# Minibinder substitutions against an MSMEG_0570 family protein

The target was an MSMEG_0570 family protein from Actinomycetes.

Target sequence: MPEIVFRVRWPDASVQQCYSPSTVVEEFFVPGDSYPVAEFVDRSRTALNQASERVRRIYGFGCAQAAAQLADIEARAKSFEDGRVVVEGFER

Starting binder sequence: HHYSAADLAAIRFIERLYEEVKAQGIEGLTEEFVERHVEEFEKHLRTSPYFRALYEKFKRNAEEEGEELSPAEMLRALVLNYEEFFQ

Predicted complex (target, then binder):
């Protein structure tokens, strides 16, 4: 299962490297586009849950790193009532 | 589970890589790192009945998901998830 990182820029211009255990996350974001913070979180949750389920179907267990990444995204998002997250691109 | 000597050698190989990557964090598990070790891993896939069976099982599961699993991808998964596989 090819792993991938999606690099994002939060409304305060900080950058986060977000881990995914599956390239399925590429189906949820357009490189260079921005999303309202809440929508970014929703897309990230759906993408990382699907990525973790593919890991489970192949190897027999879910991906703890995907769950940790989602929790980190959710926690970071609490700092922003509005604004947009830019998905800058993907790194392999 | 009864491990042959070849199985134990393969498990120790993965454990060594896991400990090396753990010291560097997930960023240490680069494509270069995997490529440097995949040839030795393929040797273990040929000699360890346990690892061979595991590879065939994971290959079948990946095919059901529409994916082709390579030895390099399996090596990366085993190293990244060492504790889940071998606890």
């Amino acid at each position: 299962m090819p792993e991938i990182v999606f690099r994002v820029r939060w409304p305060d211009a900080s950058v986060q490297q977000c881990y995914s255990p599956s390239t399925v996350v590429e189906e949820f974001f357009v490189p260079g586009d921005s999303y309202p913070v809440a929508e970014f979180v929703d897309r990230s949750r759906t993408a990382l849950n699907q990525a973790s389920e593919r890991v489970r179907r192949i190897y027999g267990f879910g991906c703890a790193q995907a769950a940790a990444q989602l929790a980190d995204i959710e926690a970071r998002a609490k700092s922003f009532e509005d604004g947009r997250v830019v998905v800058e691109g993907f790194e392999r | 589970h009864h491990y042959s000597a070849a199985d134990l050698a393969a498990i120790r190989f993965i454990e060594r890589l896991y400990e090396e990557v753990k010291a560097q964090g997930i960023e240490g598990l680069t494509e270069e790192f995997v490529e440097r070790h995949v040839e030795e891993f393929e040797k273990h896939l040929r000699t360890s009945p346990y690892f061979r069976a595991l590879y065939e099982k994971f290959k079948r599961n990946a095919e059901e998901e529409g994916e082709e699993l390579s030895p390099a991808e399996m090596l990366r998964a085993l190293v990244l998830n060492y504790e889940e596989f071998f606890q």

All structures, gains, losses and neutral effects described here were computed, not measured.

## 1. Ala62Arg

With Ala62Arg applied, predicted binding was reduced relative to the starting design, the initial reference. Ala62, in binder helix 3, had rested against target Ile58, and the mutant could not be placed reliably. A long, charged side chain probably did not fit there.

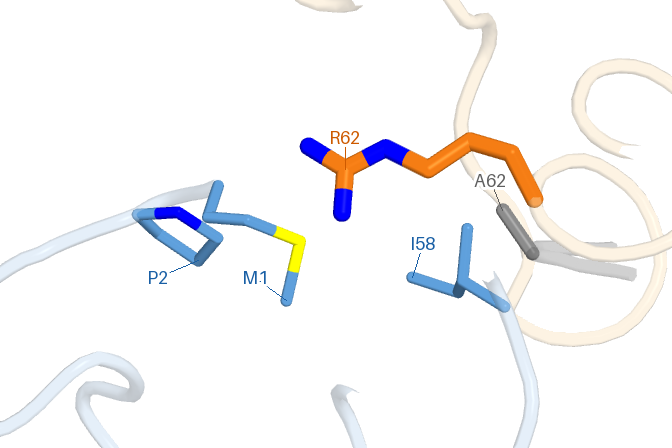
Ala62Arg, with the old side chain in gray, the new one in orange, and target Met1, Pro2 and Ile58 in blue. In every panel, a dashed line is a polar contact in that particular model; a bond that most other predictions lack is treated as absent in the text.

## 2. Asn61Glu/Phe85Leu

Mutant Asn61Glu/Phe85Leu behaved as a severely compromised binder in the predictions. Asn61 in helix 3 had hydrogen-bonded to the backbone of target Ile58, while Phe85 in helix 4 lay against target Tyr59 and Phe61. No dependable complex emerged. Glutamate lacks asparagine's hydrogen-bond donor and leucine lacks an aromatic ring, so either substitution could have been responsible.

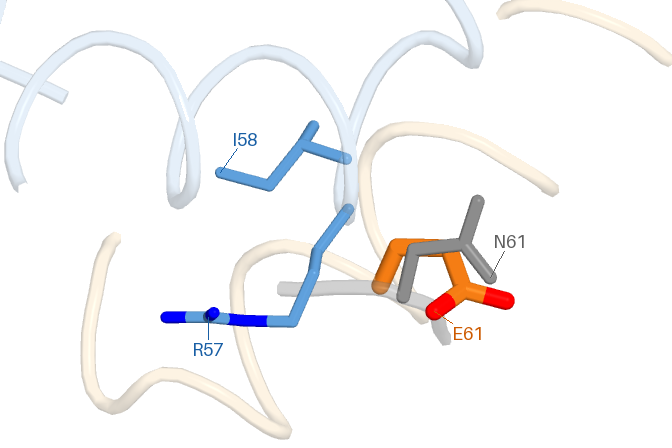
Asn61Glu beside target Arg57 and Ile58.

## 3. Glu84Gln

Our model suggested that Glu84Gln did not appreciably affect target recognition, and the reference stayed. Both side chains reached from helix 4 to target Phe61, so this contact apparently needed no charge.

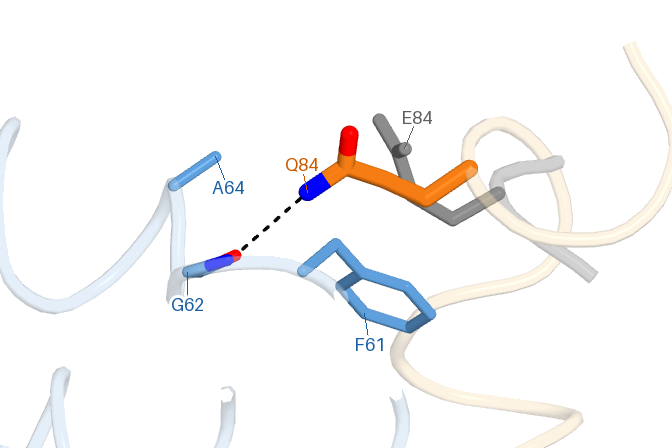
Glu84Gln with target Phe61, Gly62 and Ala64.

## 4. Arg76Ile

With Arg76Ile applied, predicted binding was maintained, leaving the reference unchanged. Arg76 in helix 4 had formed a salt bridge with target Glu3, which isoleucine only grazed. That ion pair seemed dispensable here.

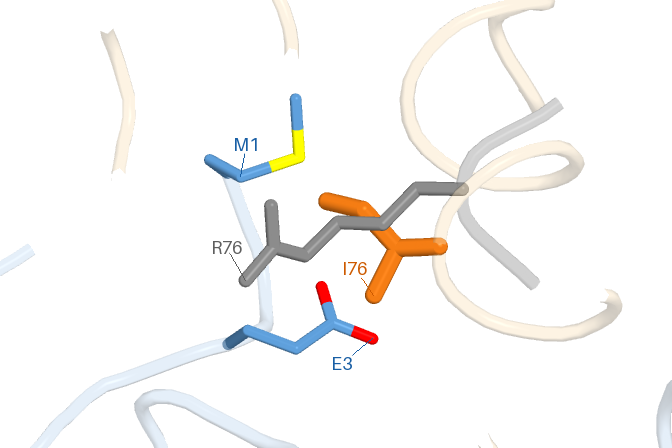
Arg76Ile near target Met1 and Glu3.

## 5. Asn61Tyr/Phe85Trp

Mutant Asn61Tyr/Phe85Trp was modelled as a much poorer binder. Its position on the target was uncertain. Larger rings may have crowded target Ile58, Tyr59 or Phe61, and tyrosine was unlikely to reproduce binder Asn61's short reach to the target backbone.

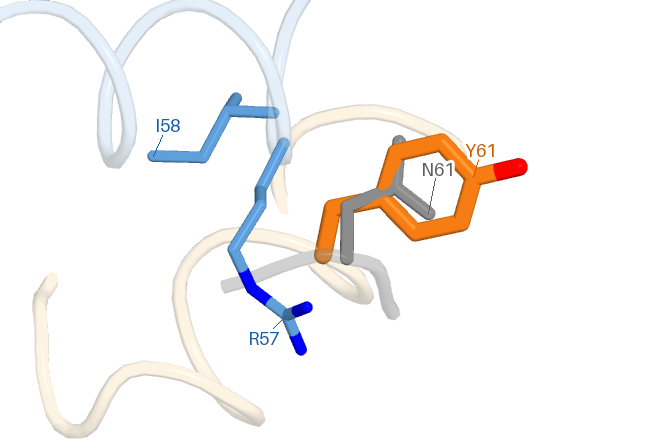
Asn61Tyr beside target Arg57 and Ile58.

## 6. Phe58Tyr/Glu73Asp

Our model suggested that Phe58Tyr/Glu73Asp enhanced recognition, and this mutant became the reference. In helix 3, Tyr58 kept contact with target Tyr59 but lost target Ile58. In helix 4, Glu73 had only skimmed the target, whereas the shorter Asp73 hydrogen-bonded to the backbone of target Met1. Binder Leu69 also met target Tyr59 as binder Phe85 left it. The new hydrogen bond plausibly helped, although neither substitution was tested alone.

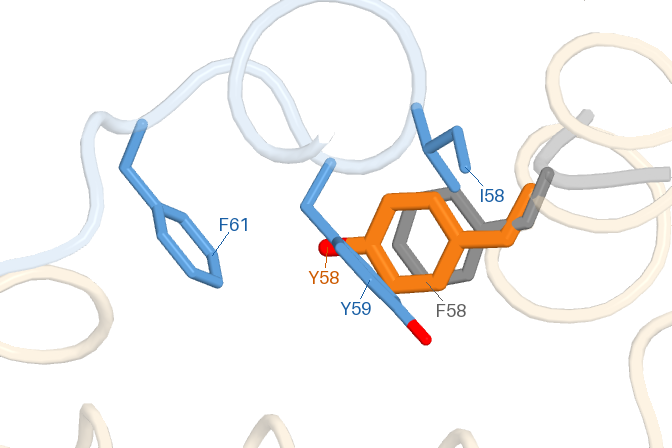
Phe58Tyr with target Ile58, Tyr59 and Phe61.

## 7. Tyr55Phe/Leu80Asp

With Tyr55Phe/Leu80Asp applied, computed binding was reduced. Position 55 in helix 3 made no lasting target contact with either ring. Leu80 in helix 4 had leaned on target Gln65, but Asp80 only brushed target Cys63, Ala64 and Gln65, and binder Ile26 lost target Tyr19. A carboxylate without hydrogen-bond partners may have been costly, though an indirect effect of Phe55 remained possible.

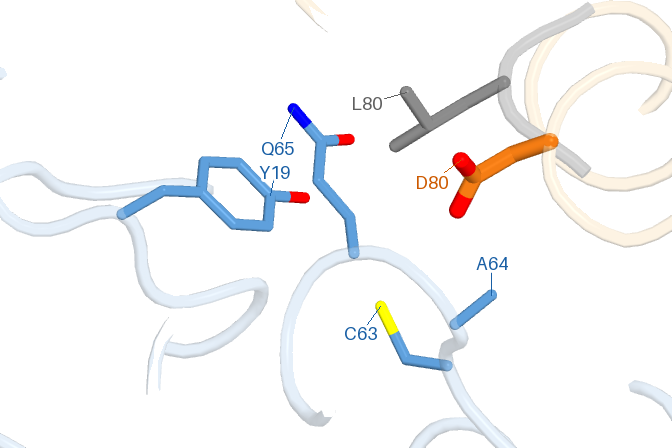
Leu80Asp with target Tyr19, Cys63, Ala64 and Gln65.

## 8. Tyr58Phe/Asn81Gly

Mutant Tyr58Phe/Asn81Gly was predicted to be roughly equivalent to the reference and was not kept. Phe58 regained target Ile58, while glycine in helix 4 gave up most of Asn81's contact with target Phe61. Binder Glu84 picked up that ring, but contacts with target Tyr19 and Gln65 disappeared. These changes may have cancelled out.

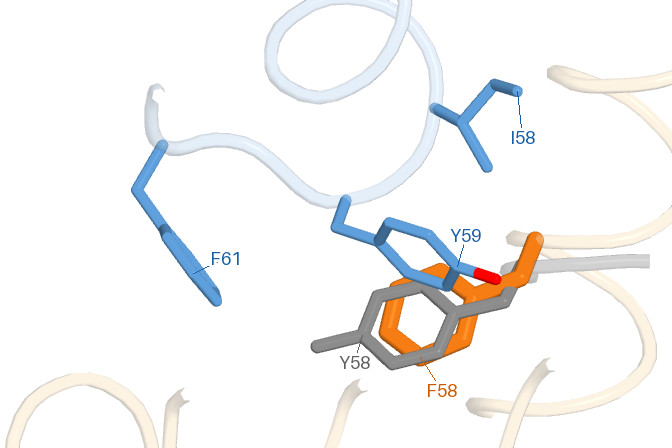
Tyr58Phe with target Ile58, Tyr59 and Phe61.

## 9. Asp73Glu/Ala77Leu

Our model suggested that Asp73Glu/Ala77Leu greatly hindered recognition. Asp73 had bonded to target Met1, and Ala77, one turn along helix 4, had sat against target Tyr59. The mutant had no well-defined binding mode. Since the starting design tolerated Glu73, crowding by Leu77 was the likelier, though unproven, cause.

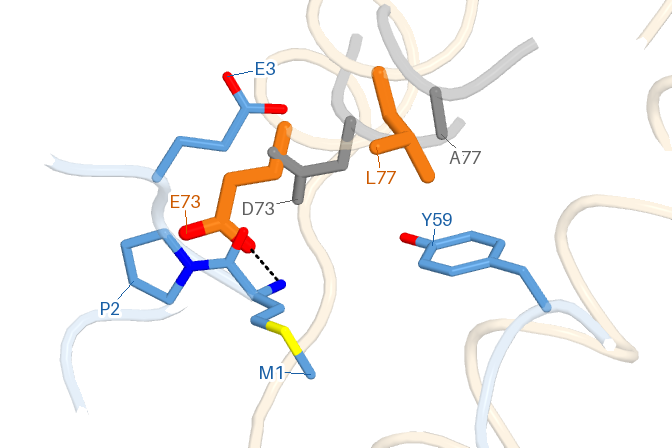
Asp73Glu/Ala77Leu with target Met1, Pro2, Glu3 and Tyr59.

## 10. Asn61Ala/Glu67Lys

With Asn61Ala/Glu67Lys applied, predicted binding fell sharply. No trustworthy arrangement was found. Alanine could not supply Asn61's hydrogen bond to target Ile58, and lysine reversed the charge of a binder loop residue that had paired with target Arg54. Either could have destabilized the interface.

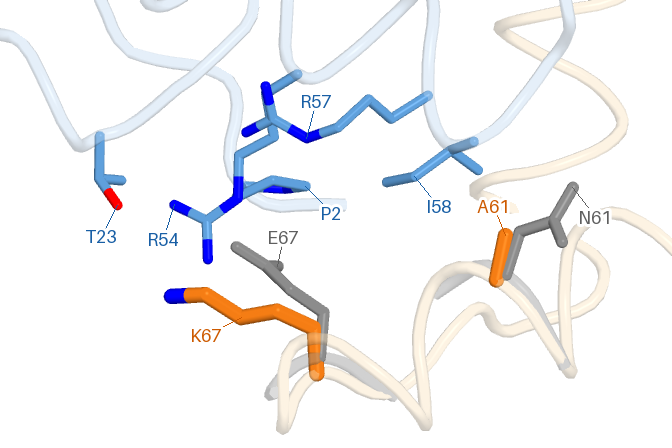
Asn61Ala/Glu67Lys overlaid on the earlier design's pose, with target Pro2, Thr23, Arg54, Arg57 and Ile58.

## 11. Asp73Trp/Leu80Ser

Mutant Asp73Trp/Leu80Ser behaved as a compromised binder in the model. Trp73 spread across target Pro2, Glu3, Ile58 and Tyr59 but lacked the hydrogen bond to target Met1. Ser80 lost leucine's contact with target Gln65 and scarcely reached target Ala64. The added aromatic surface apparently did not make up for these losses.

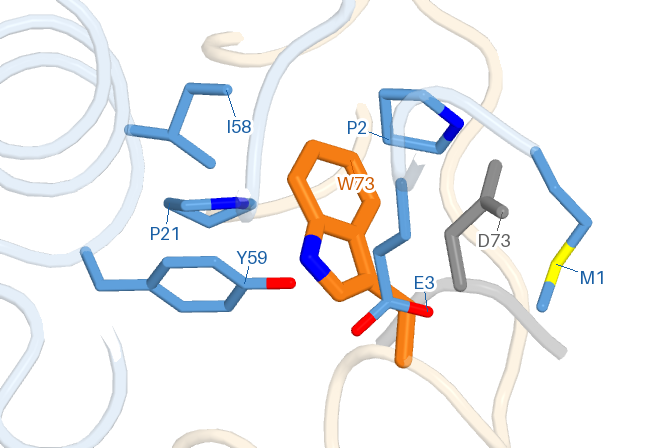
Asp73Trp with target Met1, Pro2, Glu3, Pro21, Ile58 and Tyr59.

## 12. Glu65His/Glu84Gln

Our model suggested that Glu65His/Glu84Gln hindered recognition. Glu65 in helix 3 had formed salt bridges with target Arg54 and Arg57, plus a hydrogen bond from its own backbone to the former. His65 merely lay against target Arg57. Gln84 gained a hydrogen bond to the backbone of target Gly62. Because Glu84Gln alone had been neutral in the starting design, losing the acid at position 65 was the probable cause.

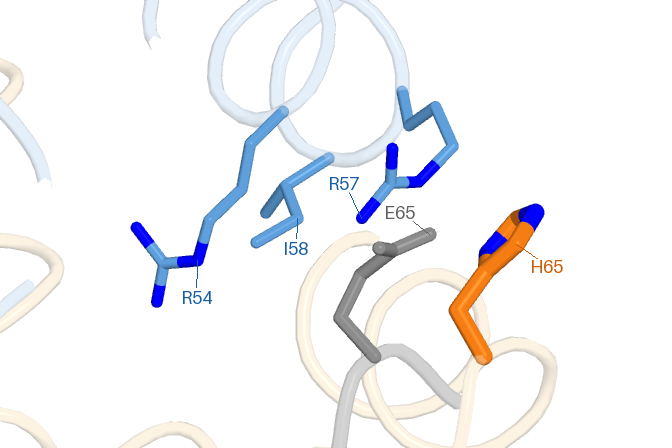
Glu65His beside target Arg54, Arg57 and Ile58.

## 13. Leu80Asp/Asn81Gly

With Leu80Asp/Asn81Gly applied, predicted binding was enhanced, giving a new reference. Asp80 now nestled against target Cys63 and Ala64 and hydrogen-bonded to the backbone of target Ala64 and Gln65. These two begin a helix, where exposed amides typically suit a carboxylate. Gly81 hardly touched target Phe61, but binder Ala77 reached that ring, and the backbone of binder Asp73 bonded to target Tyr59.

Neither substitution had brought a gain in its earlier pairing. Removing the side chain at position 81 may have let helix 4 settle close enough for Asp80 to form its bonds.

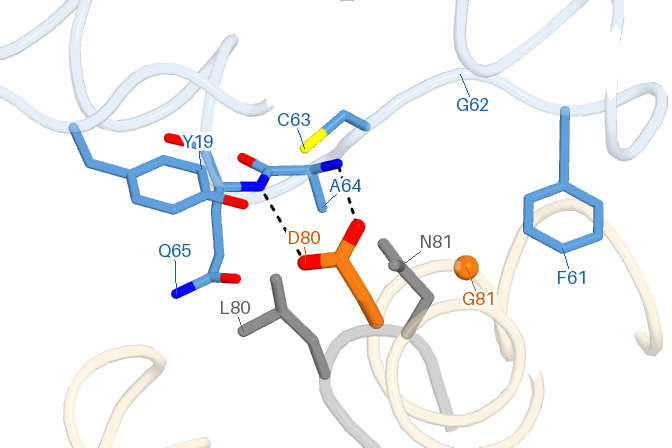
Leu80Asp/Asn81Gly with target Tyr19 and Phe61 through Gln65.

## 14. Glu31Arg

Mutant Glu31Arg behaved as an improved binder in the predictions and became the reference. Glu31 in helix 2 had no persistent target partner, whereas Arg31 formed a salt bridge with target Glu3. This attraction presumably outweighed the lost contact between binder Glu67 and target Met1.

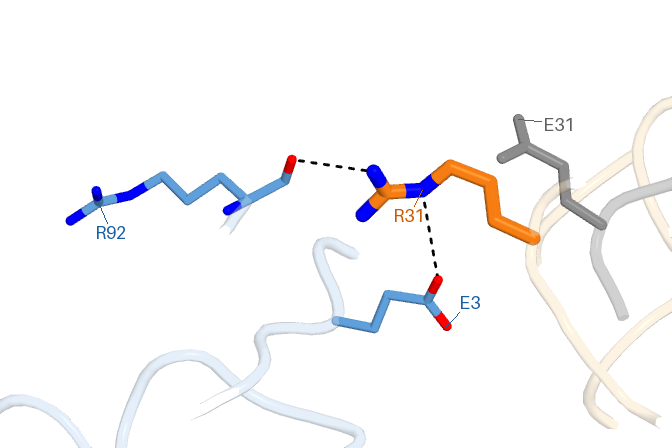
Glu31Arg with target Glu3 and Arg92.

## 15. Tyr58Val/Leu78Trp

Our model suggested that Tyr58Val/Leu78Trp hindered recognition. Val58 touched target Ile58 and Tyr59, as Tyr58 did in this reference. In helix 4, Trp78 lost most of leucine's contact with target Phe61, and binder Asp73 no longer bonded to target Tyr59. Either size change could have shifted the helices.

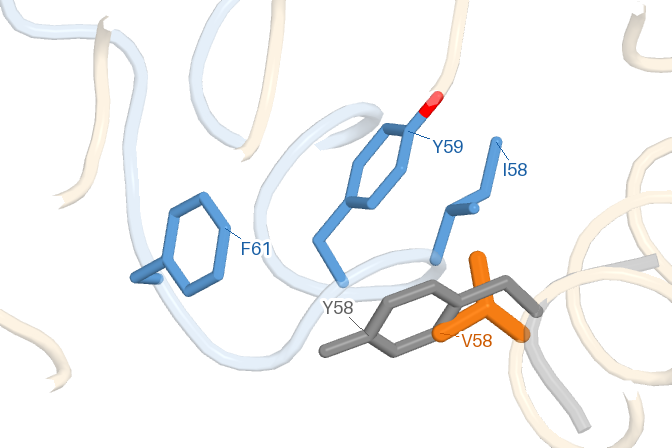
Tyr58Val with target Ile58, Tyr59 and Phe61.

## 16. Gly28Ser/Lys43Glu

With Gly28Ser/Lys43Glu applied, computed binding was enhanced, and both substitutions were kept. Neither binder position, 28 in a loop or 43 in helix 2, consistently touched the target before or after. The contacts did not explain the gain.

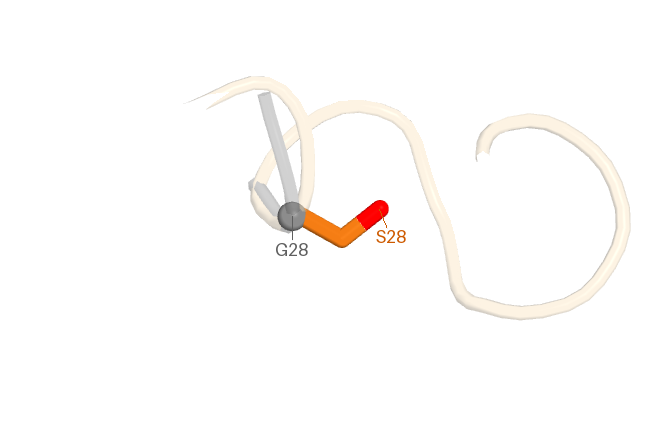
Gly28Ser, with no target residue close enough to be drawn.

## Final design

Mutant 16 was the best overall and was predicted to bind far better than the starting design. It carried Gly28Ser/Glu31Arg/Lys43Glu/Phe58Tyr/Glu73Asp/Leu80Asp/Asn81Gly.

Final binder sequence: HHYSAADLAAIRFIERLYEEVKAQGIESLTREFVERHVEEFEEHLRTSPYFRALYEKYKRNAEEEGEELSPADMLRALVDGYEEFFQ

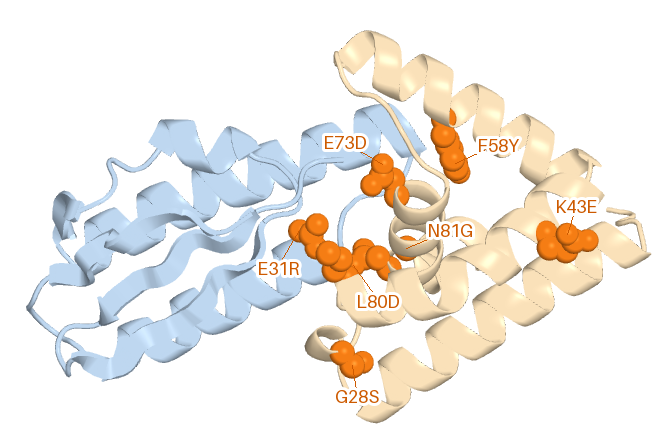
The final complex, with the target in pale blue, the binder in pale orange and the side chains that differ from the start as orange spheres.

## What the target wanted from a binder

The predictions favored a close fit of binder helices 3 and 4 around target Ile58, Tyr59 and Phe61. The binder supplied small residues at 62 and 77, aromatic rings at 58 and 85, and leucines at 69 and 78.

Around this patch, they favored short polar side chains that bonded to the target backbone: Asn61 to target Ile58, Asp73 to target Met1, and Asp80, when accompanied by Gly81, to target Ala64 and Gln65. Matching charges completed the interface, with binder acids at 65 and 67 facing the target's Arg54 and Arg57 patch, and Arg31 facing target Glu3. Binder positions 76 and 84 each tolerated an uncharged replacement in the starting design.

The predictions argued against arginine at binder position 62. On the less direct evidence of double mutants, they also argued against replacing Asn61 or Phe85, removing the acids at 65 or 67, shrinking the ring at 58 to valine, and adding bulk at 73, 77 or 78.